The target was a PCRF domain-containing protein from Chloroflexota, possibly a single domain of it.

Target sequence: MDALKQEVRQAWEERVIEAQTKIWETIEPELARWQYEQMNAQRLLSKAQDQAGRETWQTQVDVYQMLVIEAENDLEKEQEELALCEAMIAEIDADLAASD

Starting minibinder sequence: DSKSLKQEIVELLSELIKKNPLAGRWLYKLFKAVEDGSSEVLRIAKEIIKDIAKSPNLEEAAKEALKAFQSRPPSGEEAAEALRSVLKEFLSQ

Predicted structure:
Amino acid sequence: MDALKQEVRQAWEERVIEAQTKIWETIEPELARWQYEQMNAQRLLSKAQDQAGRETWQTQVDVYQMLVIEAENDLEKEQEELALCEAMIAEIDADLAASD
Amino acid sequence: DSKSLKQEIVELLSELIKKNPLAGRWLYKLFKAVEDGSSEVLRIAKEIIKDIAKSPNLEEAAKEALKAFQSRPPSGEEAAEALRSVLKEFLSQ
């Protein structure tokens, strides 16, 4: 029984590692990149001197804003999943401790 | 052999947890509820978990299976029939 619960526990541990890796190696760097690109597009928009320039940079600001929102949603989703996995690991650890 | 059935159930759970950790919480609670059951109860639980794995709404199927089990906890043959009946109706949705 304890060996079986450890095997199930490992499945959530693997998801923890996957979620942490995705956050650190993909989501956070992408969020930082899109925030930087949006900031740069906003700066260029403030300097635009004709309607064509304003429309060009406003479009870029809007595109990067969408990418920022998507990355923030991805981050929230992964953080919620990470918290769930850790809660399940704790539940299994409590079950194992109770069976001693 | 109920030990072999428990191992088979755990292998199914592990794969489903990796696919959908939220559904896994309901499936782990179901496993705890049936782990001391007879070989017949365990065989039926395994088939139910296989059916849940095929559901397009895996988490909700797992949650409803646990709810149905908790309202009619299995004991022997009556428990096996109750689980079959509940899952048959739910999975036909």
């Amino acid at each position: 029984m304890d060996a079986l619960k450890q095997e199930v526990r490992q499945a959530w541990e693997e998801r923890v590692i996957e979620a942490q890796t995705k956050i650190w190696e993909t989501i956070e760097p992408e969020l930082a990149r899109w925030q930087y690109e949006q900031m740069n597009a906003q700066r260029l928009l403030s300097k635009a001197q004709d309607q064509a320039g304003r429309e060009t940079w406003q479009t870029q600001v809007d595109v990067y804003q969408m990418l920022v929102i998507e990355a923030e949603n991805d981050l929230e989703k992964e953080q919620e999943e990470l918290a769930l996995c850790e809660a399940m690991i704790a539940e299994i650890d409590a079950d194992l401790a109770a069976s001693d | 052999d109920s030990k072999s059935l428990k191992q088979e159930i755990v292998e199914l759970l592990s794969e489903l947890i990796k696919k959908n950790p939220l559904a896994g919480r309901w499936l782990y609670k179901l496993f705890k509820a049936v782990e001391d059951g007879s070989s017949e109860v365990l065989r039926i639980a395994k088939e139910i978990i296989k059916d849940i794995a095929k559901s397009p709404n895996l988490e909700e199927a797992a949650k409803e299976a646990l709810k149905a089990f908790q309202s009619r906890p299995p004991s022997g043959e009556e428990a096996a029939e109750a689980l079959r009946s509940v899952l048959k109706e739910f999975l036909s949705q």

All structures and binding effects described here were computed, and none was measured.

The first variant made Leu13Lys and Ser14Phe in the binder's first helix. Leu13 had grazed target Val8, and Ser14 had brushed target Glu7, Val8 and Ala11. Against the incumbent, the starting design, the pair lost heavily on predicted binding. No reliable pose emerged, perhaps because a charge and a bulky ring were hard to fit beside small nonpolar target residues.

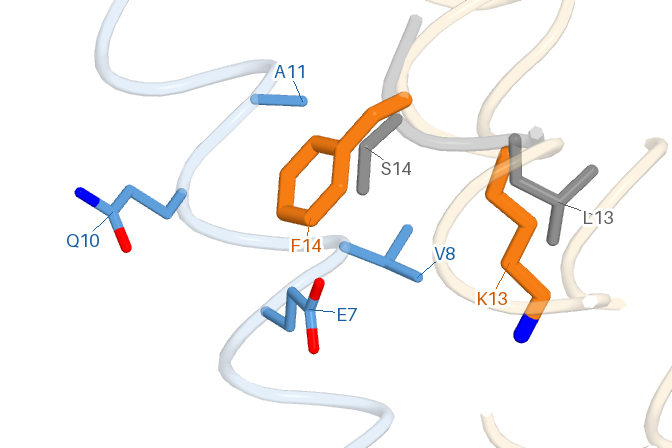
Leu13Lys and Ser14Phe overlaid on the incumbent's pose near target Glu7, Val8 and Ala11, with old side chains gray, new ones orange and target residues blue. The close-ups each come from a single predicted structure, whose polar contacts are dashed; the text follows the consensus of the predictions, so the two can differ.

Tyr28Gly and Phe31Tyr changed the binder's second helix. Tyr28 had packed against target Val8, Trp12, Met88 and Ile92 and hydrogen-bonded to Asp95, while Phe31 had rested on target Met1. All told, the variant was predicted to bind far more weakly. Its placement was uncertain, but glycine would leave that hydrophobic patch uncovered and could loosen the helix.

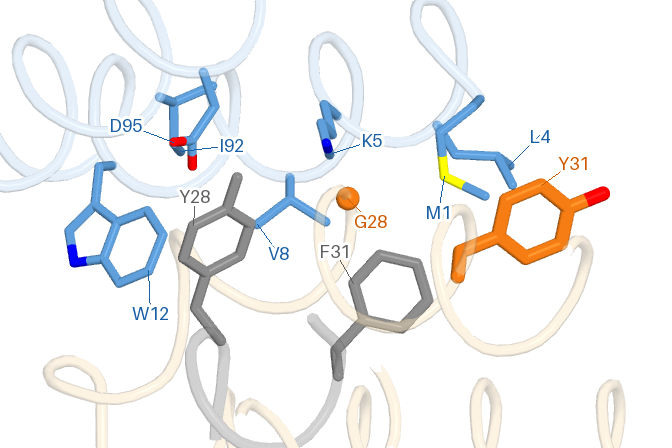
Tyr28Gly and Phe31Tyr overlaid on the incumbent's pose near target Met1, Val8, Trp12 and Ile92.

Lys18Arg came with Lys32Tyr. Binder Lys18 had touched target Ala11 and formed a salt bridge with Glu14, and binder Lys32 had bridged to target Glu91 and Asp95. The takeaway was that predicted binding deteriorated. Arg18 kept the old contacts, but Tyr32 traded its salt bridges for packing on target Lys5. Binder Tyr28 also lost its hydrogen bond to target Asp95, and binder Glu35 its bridge to target Lys5. Disruption of this polar network was the likelier cause.

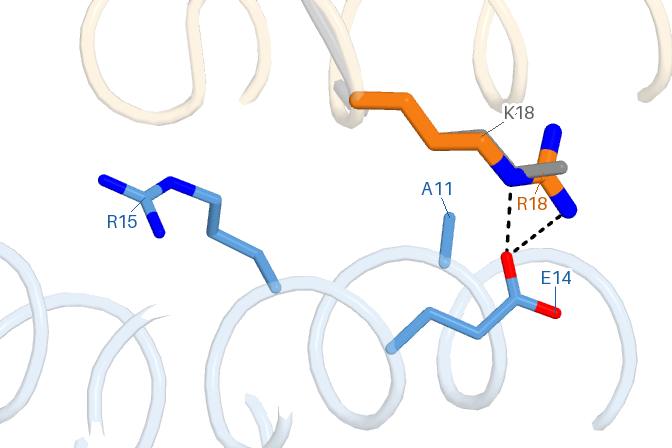
Lys18Arg beside target Ala11, Glu14 and Arg15.

Arg25Gln and Phe31Leu replaced binder side chains that had lain against target Met88 and Met1, respectively. The pair was predicted to bind less well than the incumbent. Gln25 reached target Leu84 as well as Met88, but Leu31 only skimmed target Val8, and binder Tyr28 slipped off that valine. Thinner packing around the missing ring may have outweighed the added contact.

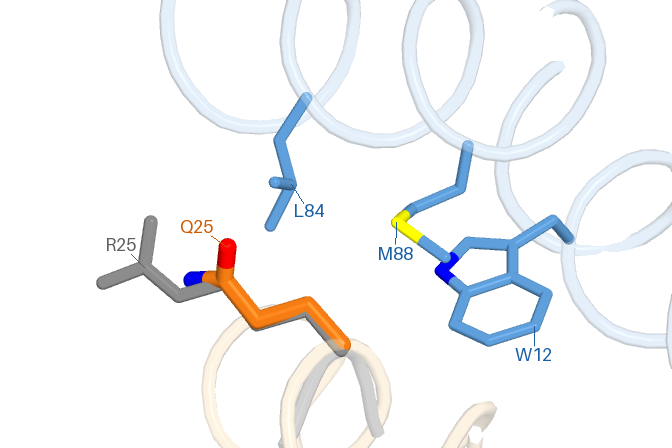
Arg25Gln beside target Trp12, Leu84 and Met88.

Leu13Phe and Phe31Glu altered the binder's light touch on target Val8 and its packing on target Met1. Overall, modelled binding was much weaker. The complex could not be placed with confidence. Glutamate would be a poor partner for methionine, and the larger ring at position 13 might have crowded the binder's own helices.

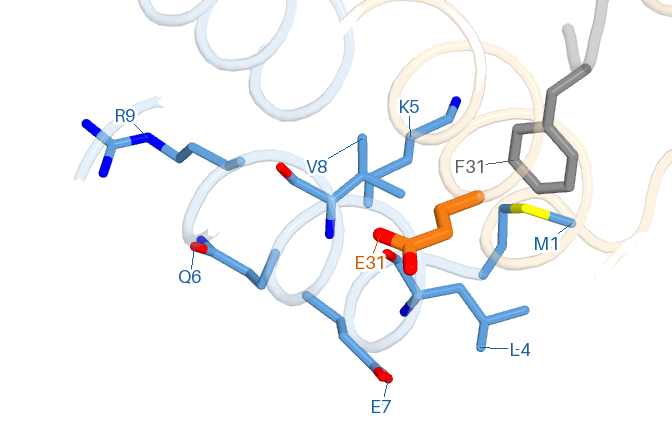
Phe31Glu overlaid on the incumbent's pose near target Met1, Leu4 and Lys5.

Pro21Tyr and Gly24Ala lay early in the binder's second helix, where Pro21 had nestled against target Arg15, Glu81 and Cys85, and Gly24 had just reached target Trp12. Here, predicted binding deteriorated sharply. There was no dependable pose to inspect, though both substitutions added bulk where the helices may have needed to approach closely.

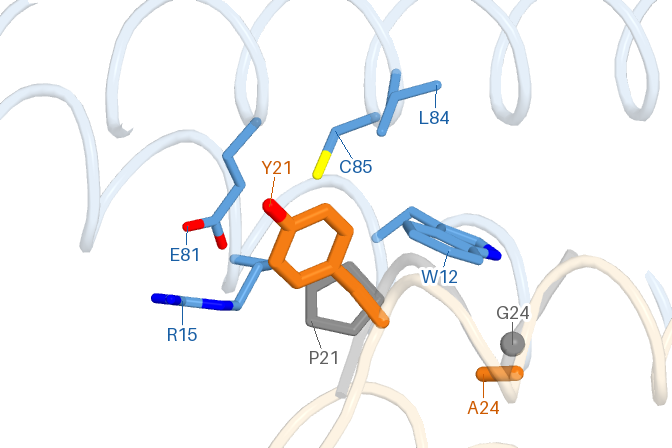
Pro21Tyr and Gly24Ala near target Trp12, Arg15, Glu81 and Cys85.

Lys6Glu was paired with Arg25His. Binder Lys6 had leaned on target Met1 and Leu4, and binder Arg25 on target Met88. Against the incumbent, the variant was predicted to lose by a wide margin. Its binding mode was unresolved. Both substitutions shortened a flexible side chain and gave up positive charge, plausibly a drawback against this acidic target.

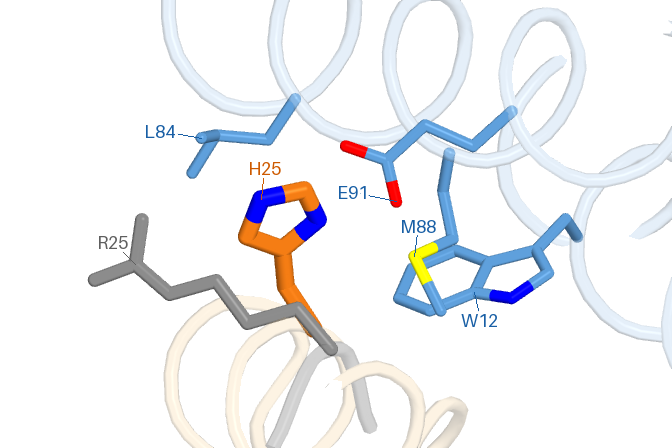
Arg25His near target Leu84, Met88 and Glu91.

Gln7Glu and Arg25Lys followed. Binder Gln7 had packed on target Leu4 and hydrogen-bonded to target Glu7, while binder Arg25 had covered target Met88. All told, the variant was expected to bind no differently, and the incumbent stayed. The binder's new Glu7 made no lasting contact, Lys25 touched target Leu84 and Met88, and binder Glu11 no longer sat near the like charge of target Glu7. Gains and losses may have cancelled.

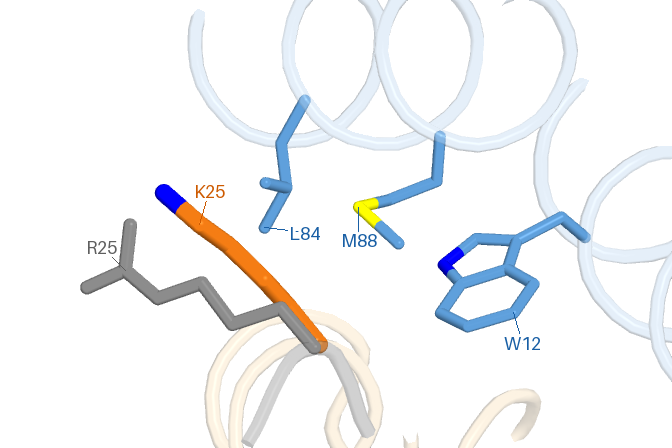
Arg25Lys beside target Trp12, Leu84 and Met88.

Gln7Arg and Tyr28Phe changed the binder's hydrogen-bond partners for target Glu7 and Asp95, both of which also contributed packing. The result was a decline in predicted binding. No trustworthy pose was found. Phenylalanine kept the ring but lacked the hydroxyl needed to reach target Asp95, a possible cost that could not be separated from the arginine's effect.

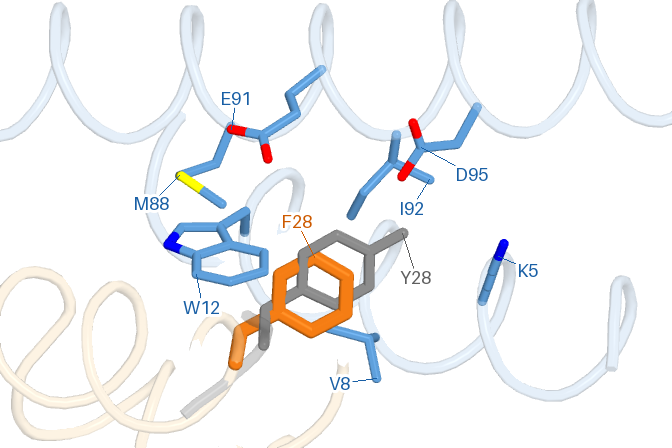
Tyr28Phe near target Val8, Trp12, Met88, Ile92 and Asp95.

Ser14Leu and Lys32Glu replaced the binder's small serine near target Glu7, Val8 and Ala11 and the lysine bridging to target Glu91 and Asp95. The pair fell far behind the incumbent on computed binding. The model settled on no clear arrangement. Glutamate would probably be repelled by those acids, and leucine may have been too large for the serine's space.

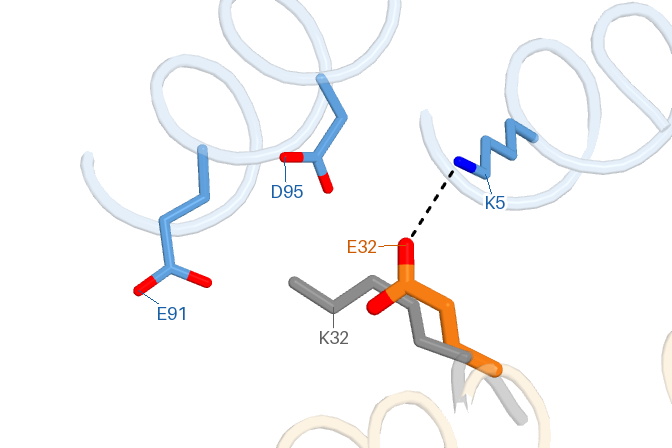
Lys32Glu near target Lys5, Glu91 and Asp95.

Lys6Phe and Gln7Arg changed binder neighbours that had both touched target Leu4, with Lys6 also on target Met1 and Gln7 bonded to target Glu7. On balance, the variant was predicted to bind more weakly. Phe6 kept only Met1, and Arg7 hardly reached Leu4 and made no hydrogen bond. Binder Lys29 lost its salt bridge to target Glu91. These losses apparently outweighed the removal of the like-charge approach between binder Glu11 and target Glu7.

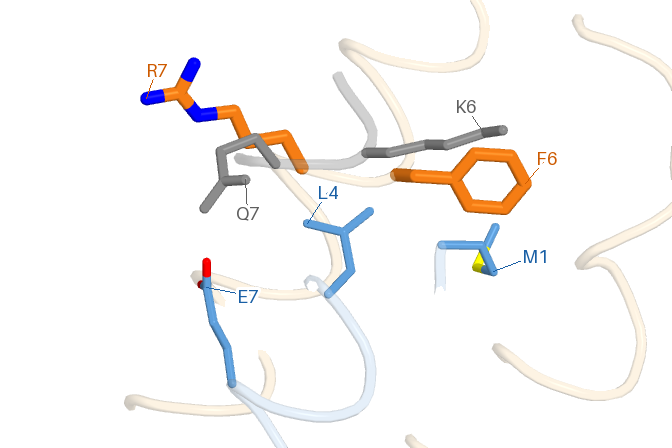
Lys6Phe and Gln7Arg beside target Met1, Leu4 and Glu7.

Ile17Leu and Pro21Ser flanked the turn between the binder's first two helices. Ile17 had packed on target Ala11 and Trp12, and Pro21 on target Arg15, Glu81 and Cys85. The takeaway was that predicted binding improved, and this variant became the incumbent.

Leu17 kept its packing and added target Arg15, to which the backbones of binder Leu17 and Lys18 now hydrogen-bonded. Ser21 packed on target Trp12 and Leu84 and hydrogen-bonded to Arg15 and Glu81. Elsewhere, binder Phe31 gained target Lys5, while binder Lys18 left target Ala11 and binder Tyr28 left target Trp12. The new polar network probably explained the gain, since serine offers hydrogen bonds that proline cannot, but neither substitution was tested alone.

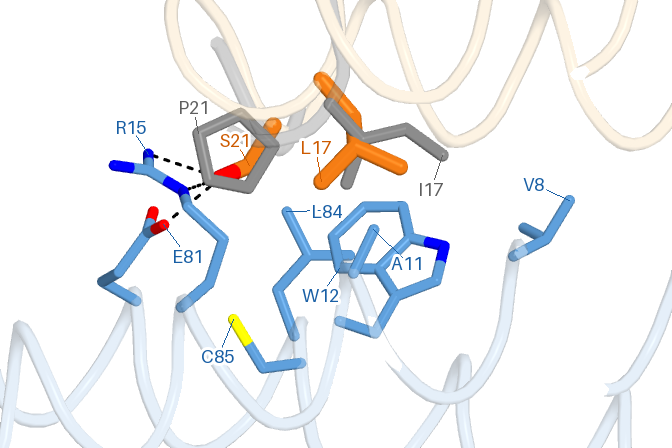
Ile17Leu and Pro21Ser beside target Ala11, Trp12, Arg15, Glu81 and Leu84.

Lys6Leu and Glu35Lys were tried on this new background. Binder Lys6 had only grazed target Met1 and Leu4, and binder Glu35 had formed a salt bridge with target Lys5. Against the incumbent, the pair lost badly on modelled binding. The pose was unreliable, but reversing the charge at position 35 would turn an attraction into a repulsion.

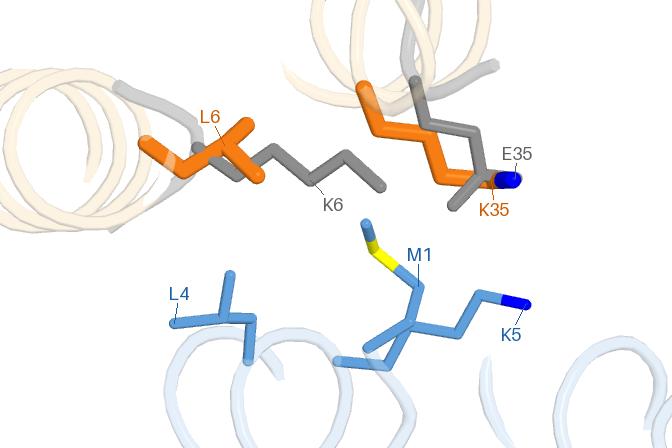
Lys6Leu and Glu35Lys near target Met1, Leu4 and Lys5.

Leu22Phe and Gly24Gln concerned the binder's packing on target Leu84 and its faint contact with target Trp12. All told, computed binding was far weaker. No convincing complex formed. As with the earlier alanine, a side chain at position 24 may have obstructed close approach, although the larger ring at position 22 could also have been responsible.

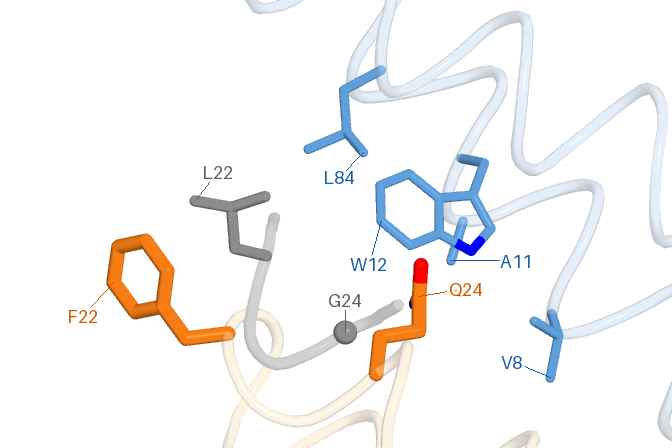
Leu22Phe and Gly24Gln near target Trp12 and Leu84.

Lys6Arg and Arg25Lys exchanged the binder's basic residues at the light contact with target Met1 and Leu4 and at the packing site on target Met88. Here, predicted binding improved, and both substitutions joined Leu17 and Ser21 in the incumbent. Arg6 packed on Met1, and Lys25 stayed on Met88. Firmer contact with Met1 may have helped, but such modest changes did not clearly explain the gain. Arg25Lys had earlier been part of a tie, with a different partner and background.

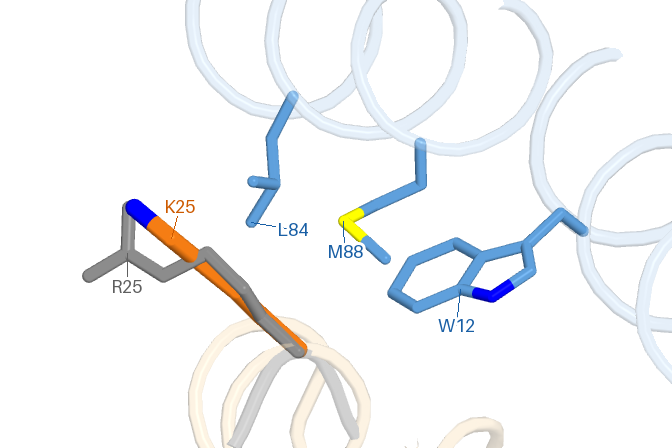
Arg25Lys beside target Trp12, Leu84 and Met88.

Val10Met came with Lys25Leu. Binder Val10 had sat among target Leu4, Glu7 and Val8, and binder Lys25 against target Met88. The variant was predicted to bind far less well than the incumbent. It had no well-defined pose. Methionine may have overfilled a snug site, while leucine gave up the reach and charge of lysine.

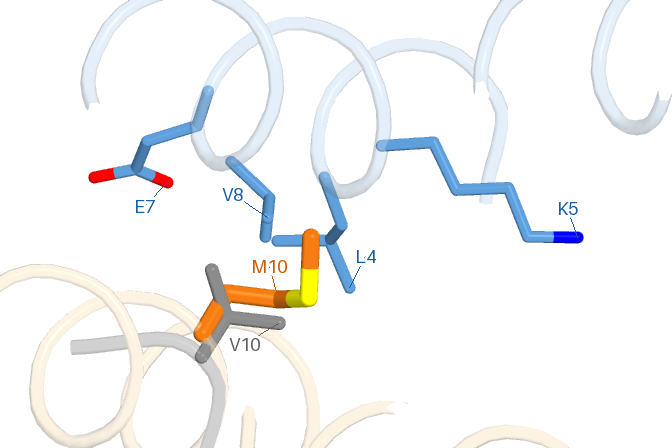
Val10Met overlaid on the incumbent's pose near target Leu4, Glu7 and Val8.

Leu17Glu and Tyr28Gln altered two central binder residues. Leu17 had engaged target Ala11, Trp12 and Arg15, and Tyr28 had lain against target Val8, Met88, Glu91 and Ile92 while bonding to Asp95. Overall, the variant was expected to bind much more weakly. Its position on the target remained uncertain, and polar side chains presumably made poor replacements on these largely hydrophobic surfaces.

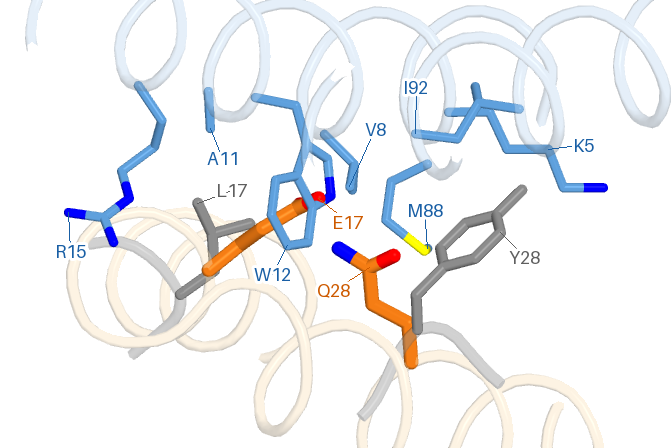
Leu17Glu and Tyr28Gln overlaid on the incumbent's pose near target Val8, Trp12, Arg15 and Met88.

Val10Lys was combined with Ala65Ser. Binder Val10 had packed on target Leu4, Glu7 and Val8, whereas Ala65, in the binder's fourth helix, had no persistent target contact. The result was a steep fall in predicted binding. No credible pose emerged. A long, charged residue in the valine's site was the more obvious suspect, though serine could have affected the binder's fold.

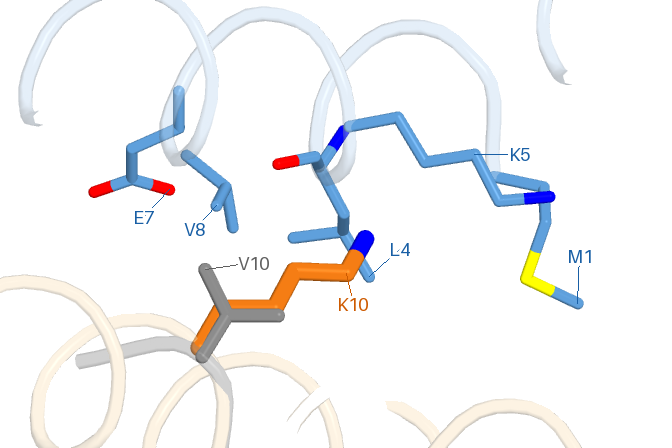
Val10Lys overlaid on the incumbent's pose near target Leu4, Glu7 and Val8.

Gln7Phe and Phe31Trp replaced binder residues resting on target Leu4 and Lys5, respectively. Against the incumbent, the pair was expected to lose heavily on binding. The model gave no secure placement, so crowding at the start of the target's helix by the larger rings was only a guess.

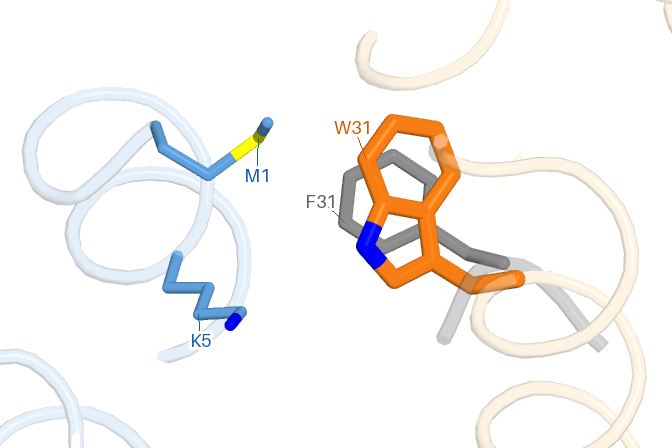
Phe31Trp overlaid on the incumbent's pose near target Met1 and Lys5.

The best design overall carried Lys6Arg, Ile17Leu, Pro21Ser and Arg25Lys. It was predicted to bind far better than the starting design, with a confidently modelled interface.

Final sequence: DSKSLRQEIVELLSELLKKNSLAGKWLYKLFKAVEDGSSEVLRIAKEIIKDIAKSPNLEEAAKEALKAFQSRPPSGEEAAEALRSVLKEFLSQ

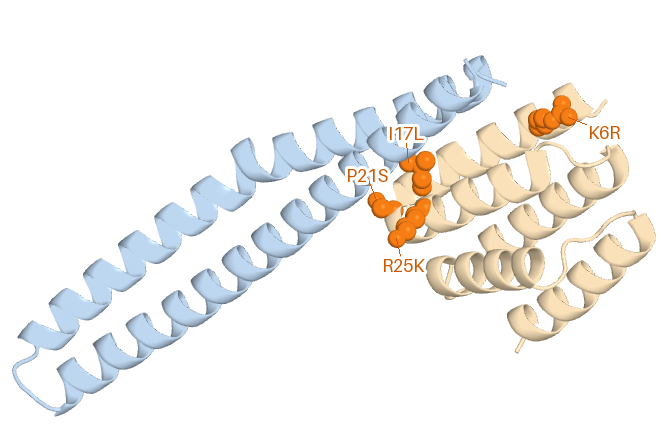
The final complex, with the target pale blue, the binder pale orange and side chains that differ from the start as orange spheres.

Because substitutions came in pairs, the preferences at single positions remained inferences. The predictions favored a closely fitted hydrophobic centre: compact binder Val10 against target Leu4 and Val8, binder Leu17 against target Ala11 and Trp12, and binder Leu22 against target Leu84. Binder Tyr28 supplied both a ring for target Val8, Met88 and Ile92 and a hydroxyl for target Asp95. Every variant that replaced binder Val10, Tyr28 or Phe31 was predicted to bind more weakly.

Around that centre, the predictions favored small, polar Ser21 on the binder, bonding to target Arg15 and Glu81, and long basic side chains at binder positions 6 and 25, over target Met1 and Met88. They also favored keeping complementary charges, with binder Lys18 facing target Glu14, binder Lys29 and Lys32 facing the acidic patch of target Glu91 and Asp95, and binder Glu35 facing target Lys5. The changes to avoid, by the same predictions, were added bulk at binder positions 10, 13, 14, 21 and 24, charged side chains in the hydrophobic centre, and charge reversals at the salt bridges.